The target was an Hpt domain-containing protein from Flavobacteriaceae, possibly a single domain of it: MVKNDCFSSEIVDLSFLNEHLSFDMEQYSQMISLFLDQSKEKMVELKENVENEDFPAIKATAHFLKSSFTIMGLKSNYLLVEMETESLNGKDIEKINDLFDRVEDNYSKSIDEYKKILAAI

The starting binder was a 123-residue nanobody: QVQLVESGGGLVQAGGSLRLSCTASGRTDNIIAIAWFRQAPGKERDRVSAILLPFDFTWYHDSVKGRFTISRDNAKNTVYLQMNSLKPEDTAVYYCAAIDGPDLDPYGPYRYWGQGTQVTVSS

The site was mostly helical, with greasy target residues such as Phe16, Leu21, Met31, Leu34 and Ile71 among polar ones such as Gln30, His63 and Ser67. The nanobody met it largely through its CDR2 loop, with help from CDR1, CDR3 and the framework. Residues are numbered sequentially along each chain, without an antibody scheme.

Each step mutated the parent sequence, the best binder design so far. All structures and binding effects here came from computation, not measurement.

## Step 1: F57L/D105F

In the binder's CDR2, Phe57 lay against the target's Gln27, Gln30, Met31 and Leu34. Asp105 in CDR3 had no lasting contact. With F57L/D105F, the modelled complex seemed more loosely bound.

Leu57 kept the target's Gln30 and Met31 and reached Phe23, but lost Gln27 and Leu34. Phe105 met the target's Phe16 as binder Leu104 left it, so it may only have traded one contact for another.

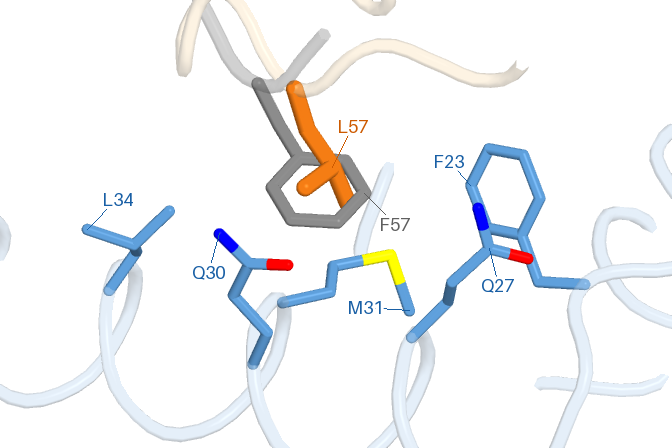
F57L by the target's Phe23, Gln30, Met31 and Leu34, with the old side chain gray, the new one orange and target residues blue. Here and below, any dashes link polar atoms that lie close in one sampled model; some don't hold up in repeat predictions, and the text doesn't count them.

## Step 2: A33L/P102E

Ala33 in CDR1 had no steady partner, and Pro102 in CDR3 only grazed the target's Thr70 and Asn77. Binding was predicted to go up with A33L/P102E, which became the parent sequence.

Leu33 reached the target's Phe16, as did binder Ile32, while Glu102 formed a salt bridge with the target's Lys66. Either the added hydrophobic packing or the charge pair could explain the gain.

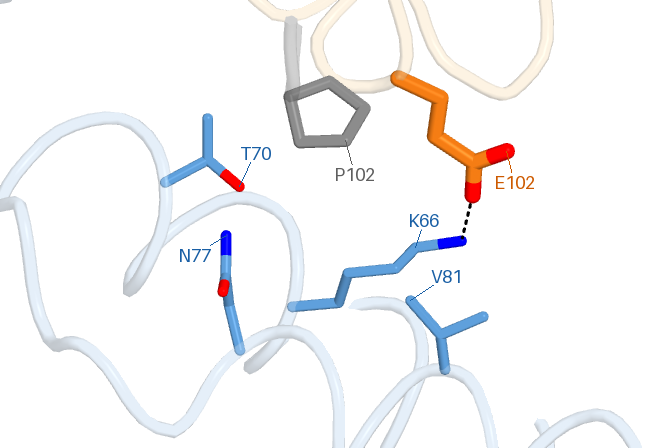
P102E near the target's Lys66, Thr70, Asn77 and Val81.

## Step 3: F57Y/G101N

Binder Phe57 now rested on the target's Phe23, Gln30, Met31 and Leu34, while Gly101 in CDR3 brushed the target's Thr70. The computed effect of F57Y/G101N on binding was positive, and both mutations were carried forward.

Tyr57 stayed on the target's Phe23 and Met31 and hydrogen-bonded to Gln30. Asn101 bonded to the target's Ser67. Tyrosine plausibly suits this spot by offering a ring to the greasy residues and a hydroxyl to their polar neighbor, though the credit may be shared.

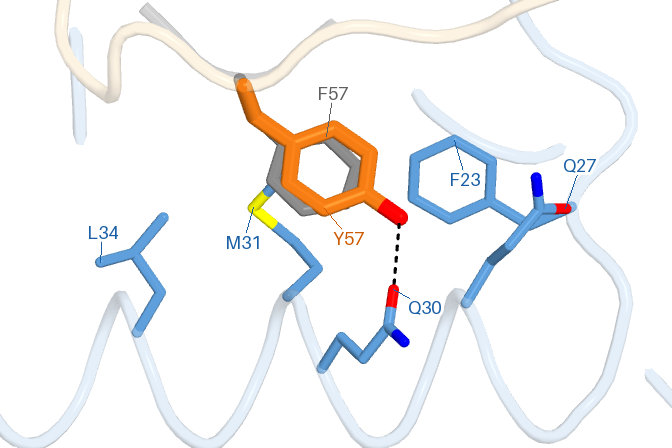
F57Y among the target's Phe23, Gln30, Met31 and Leu34.

## Step 4: L52W/N101T

Leu52 in CDR2 nestled against the target's Leu21, Met31 and Ile71, and binder Asn101 held its bond to the target's Ser67. Relative to the parent sequence, L52W/N101T gave a much poorer predicted binder.

Trp52 kept those partners and added the target's His20, but binder Leu33 lost the target's Phe16 and binder Pro54 lost Ile71. The bulky ring may have crowded its neighbors. Thr101 also gave up the hydrogen bond, resting on the target's Thr70 instead.

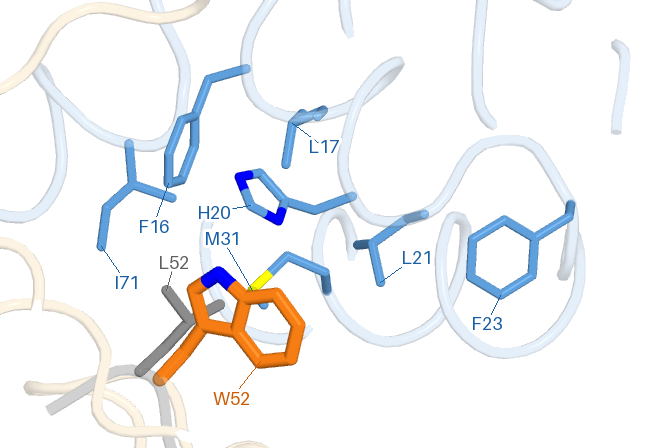
L52W amid the target's His20, Leu21, Met31 and Ile71.

## Step 5: N30H/F55H

Asn30 in CDR1 skimmed the target's His63 and Lys66. Phe55 in CDR2 sat among the target's Met31, Leu34, Phe35, Ser68, Ile71 and Met72. With N30H/F55H, the modelled complex seemed far more loosely bound.

His30 remained marginal. His55 turned to the target's Gln38, Phe64 and Ser68, hydrogen-bonding to the glutamine and serine. Those bonds probably could not repay the loss of the hydrophobic pocket.

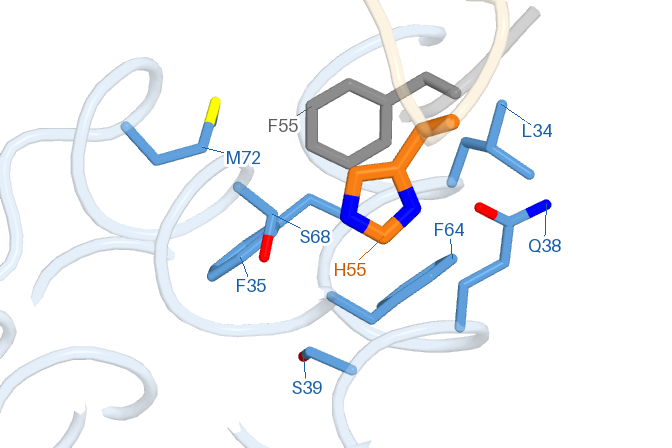
F55H with the target's Leu34, Phe35, Gln38, Phe64 and Ser68.

## Step 6: Y57L/E102T

Binder Tyr57 touched the target's Phe23 and Met31 and bonded to Gln30. Binder Glu102 had no persistent contact in this parent's model. Predicted binding fell sharply with Y57L/E102T.

Leu57 kept the greasy contacts but could not form the hydrogen bond, and Thr102 found no partner. Binder Pro54 also slipped off the target's Phe64 and Ser67, suggesting that CDR2 sat less well without the tyrosine.

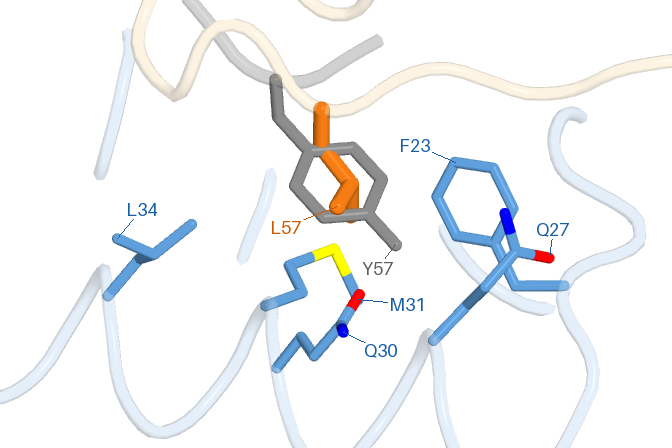
Y57L beside the target's Phe23, Gln30 and Met31.

## Step 7: P54A/D100E

Pro54 in CDR2 pressed against the target's Phe64, Ser67 and Ile71, while Asp100 in CDR3 had no stable contact. The computed effect of P54A/D100E was negative.

Ala54 exchanged that packing for a backbone hydrogen bond to the target's Gln38, and Glu100 stayed unengaged. Binder Leu52, Tyr57 and Trp59 each lost a contact, so proline's rigid ring may have been shaping the loop as well as filling space.

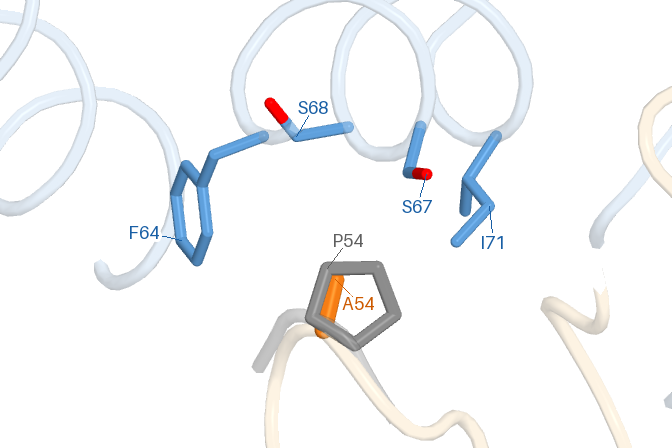
P54A facing the target's Phe64, Ser67, Ser68 and Ile71.

## Step 8: F55N/G108T

Binder Phe55 filled the pocket around the target's Met31, Phe35 and Met72, and Gly108 in CDR3 just reached the target's His20. F55N/G108T made the nanobody a much poorer binder in the prediction.

Asn55 retained only the target's Leu34, and Thr108 made no steady contact. A small polar amide likely left most of the greasy pocket empty.

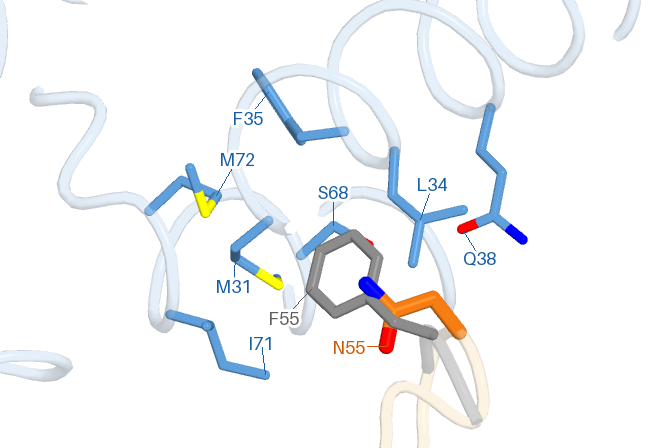
F55N near the target's Met31, Leu34, Phe35, Ile71 and Met72.

## Step 9: D29Y/F55Q

Asp29 in CDR1 made a backbone hydrogen bond to the target's His63, and binder Phe55 occupied its usual pocket. With D29Y/F55Q, the modelled complex seemed less tightly bound.

Tyr29 kept that bond and added side-chain bonds to the target's Lys59, His63 and Glu84. Gln55 touched the target's Met31 and bonded to Gln38 and Ser68, but lost Leu34, Phe35, Ile71 and Met72. The tyrosine or glutamine's longer reach may have cushioned the loss of the ring.

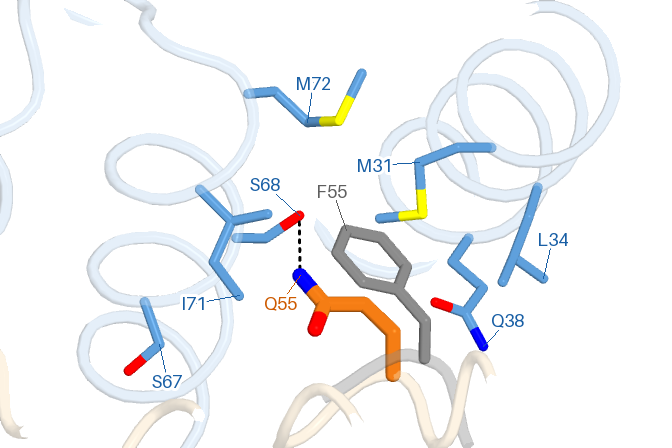
F55Q with the target's Met31, Leu34, Gln38 and Ser68.

## Step 10: I99V/G108L

In CDR3, Ile99 leaned on the target's Phe16 and His20, and Gly108 lay at the edge of that histidine. Binding was expected to rise with I99V/G108L, and this design became the parent sequence.

Val99 kept the same partners and Leu108 had no steady one, so their own contacts did not explain the gain. Binder Pro109, however, now packed against the target's His20 and made a backbone hydrogen bond to it, hinting that the loop had settled differently.

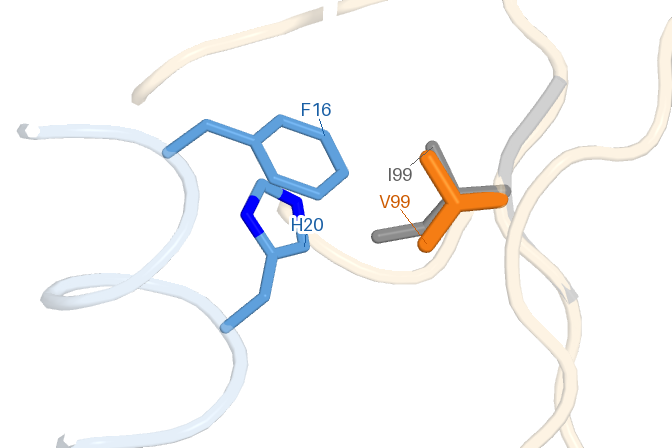
I99V against the target's Phe16 and His20.

## Step 11: L33N/Y57L

Binder Leu33 now touched the target's Phe16, His20 and Leu21. Binder Tyr57 covered the target's Phe23, Met31 and Leu34 and bonded to Gln30. The computed effect of L33N/Y57L was strongly negative.

Asn33 held none of leucine's contacts, and Leu57 kept only the target's Met31 and Leu34. Binder Phe55 also lost part of its pocket. Thinning two hydrophobic patches at once probably loosened the fit.

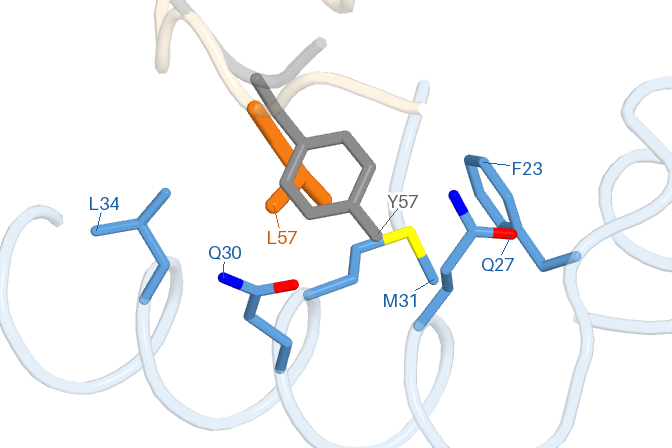
Y57L next to the target's Phe23, Gln30, Met31 and Leu34.

## Step 12: I32Y/Y57R

Ile32 in CDR1 fitted against the target's Phe16, Ser67 and Ile71, while binder Tyr57 lay over the patch around the target's Met31. I32Y/Y57R yielded a far poorer predicted binder.

The model could not place the nanobody with confidence, so its contacts offered no explanation. Extra bulk at position 32 or a charge over the greasy patch might have been responsible.

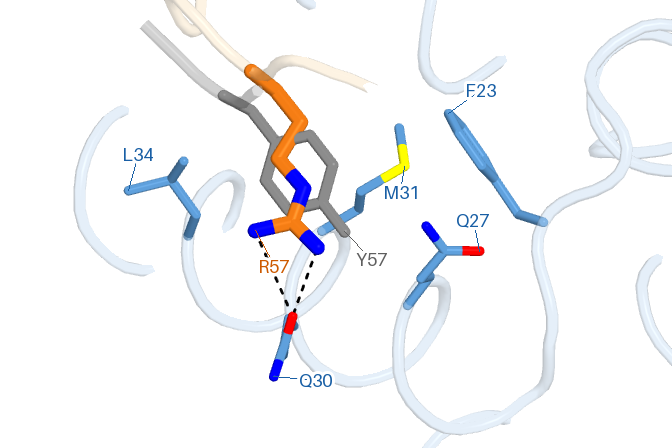
Y57R with the target's Phe23, Gln30, Met31 and Leu34.

## Step 13: Y57A/Y110F

Binder Tyr57 spanned the target's Phe23, Gln30, Met31 and Leu34. Tyr110 in CDR3 rested on the target's His20 and hydrogen-bonded to its backbone. With Y57A/Y110F, the modelled complex seemed much more loosely bound.

Ala57 reached only the target's Met31. Phe110 still touched the target's His20 but lacked the hydroxyl needed for the bond. Both losses likely mattered.

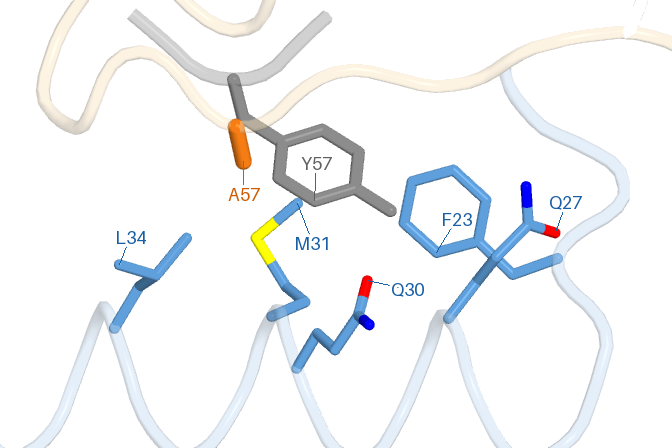
Y57A by the target's Phe23, Gln30, Met31 and Leu34.

## Step 14: L52E/N101T

Binder Leu52 sat against the target's Leu21, Met31 and Ile71, and binder Asn101 now touched and hydrogen-bonded to the target's Thr70. Predicted binding dropped steeply with L52E/N101T.

Glu52 lost the target's Leu21 and put a charge beside Met31 and Ile71, where shedding water would be costly. Thr101 kept the touch but not the bond. Since N101T also accompanied L52W, it may have contributed to both declines.

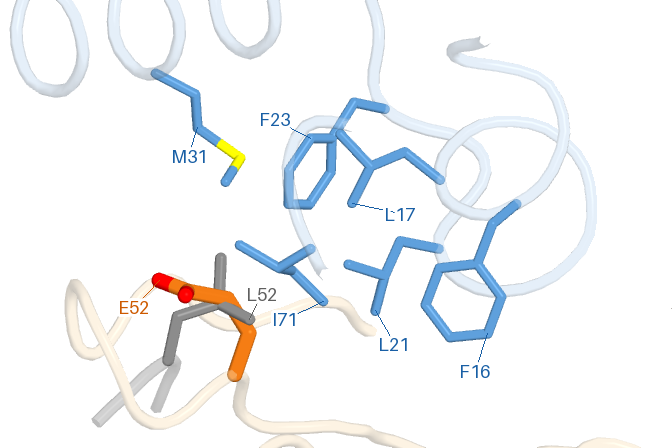
L52E among the target's Leu21, Met31 and Ile71.

## Step 15: D29Q/F55H

Binder Asp29 bonded through its backbone to the target's His63, and binder Phe55 filled its pocket, now also touching the target's Gln38. The computed effect of D29Q/F55H was markedly negative.

Gln29 preserved the bond and packed against the same histidine. His55 again bonded to the target's Gln38 and Ser68 while losing Met31, Ile71 and Met72. A second large drop with histidine suggested that the pocket preferred a nonpolar ring.

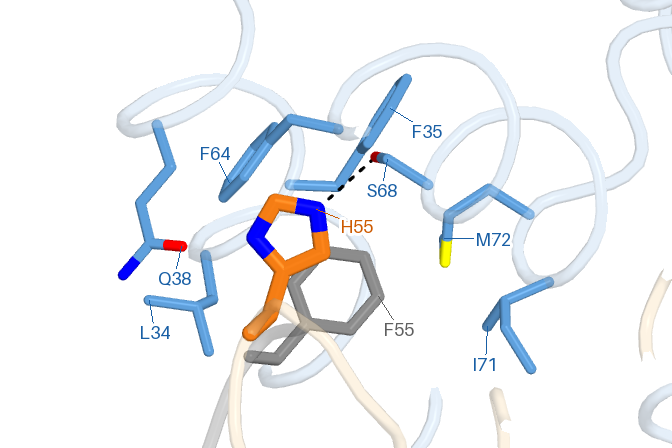
F55H amid the target's Leu34, Phe35, Gln38, Phe64 and Ser68.

## Step 16: L52G/V99A

Binder Leu52 contacted the target's Leu21, Met31 and Ile71, and binder Val99 the target's Phe16 and His20. Relative to the parent sequence, L52G/V99A gave a much weaker predicted binder.

Gly52 scarcely reached the target's Ile71, Ala99 lost steady contact, and binder Phe55 came away from the target's Met31 and Ile71. The trimmed side chains probably left gaps in the interface.

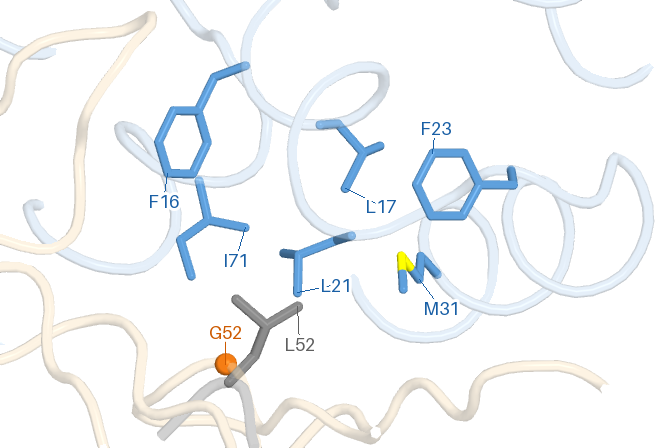
L52G near the target's Leu21, Met31 and Ile71.

## Step 17: Y57L/Y110S

The two binder tyrosines each combined packing with a hydrogen bond, Tyr57 around the target's Gln30 and Met31, and Tyr110 at the target's His20. With Y57L/Y110S, the modelled complex seemed far less tightly bound.

Leu57 again lost the target's Phe23 and Gln30. Ser110 had a hydroxyl but was apparently too short to reach the target.

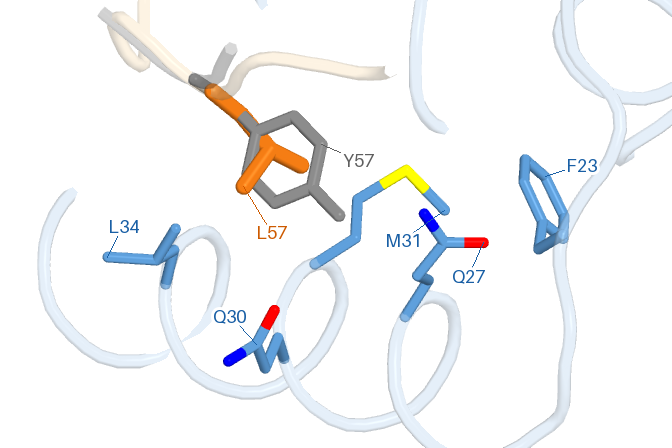
Y57L alongside the target's Phe23, Gln30, Met31 and Leu34.

## The resulting design

The best design came from step 10 and carried A33L/F57Y/I99V/G101N/P102E/G108L. It was predicted to bind far better than the start, with a confidently modelled interface.

Its sequence was: QVQLVESGGGLVQAGGSLRLSCTASGRTDNIILIAWFRQAPGKERDRVSAILLPFDYTWYHDSVKGRFTISRDNAKNTVYLQMNSLKPEDTAVYYCAAVDNEDLDPYLPYRYWGQGTQVTVSS

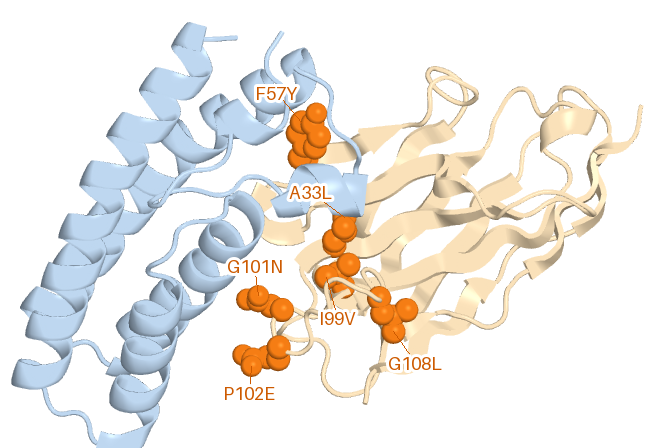
The whole complex, with the target pale blue, the binder pale orange and side chains that differ from the start as orange spheres.

## What this target wants

The predictions favored a hydrophobic CDR2 on the binder: Phe55 in the pocket lined by the target's Met31, Leu34, Phe35, Ile71 and Met72, a medium-sized Leu52, and a rigid Pro54. At binder position 57 they favored tyrosine, which covered greasy surface while bonding to the target's Gln30.

Around the target's Phe16 and His20, they favored aliphatic side chains at binder positions 32, 33 and 99, with Tyr110 supplying a ring and a hydroxyl. Binder Asn101 and Glu102 added polar links to the target's Thr70 and Lys66, though their partners varied or lapsed between models.

Mutations always came in pairs, so each preference is an inference. Still, the predictions consistently went against polar residues at binder position 55, nonaromatic ones at 57, and bulky, charged or absent side chains at 52. New hydrogen bonds did not appear to make up for lost hydrophobic packing.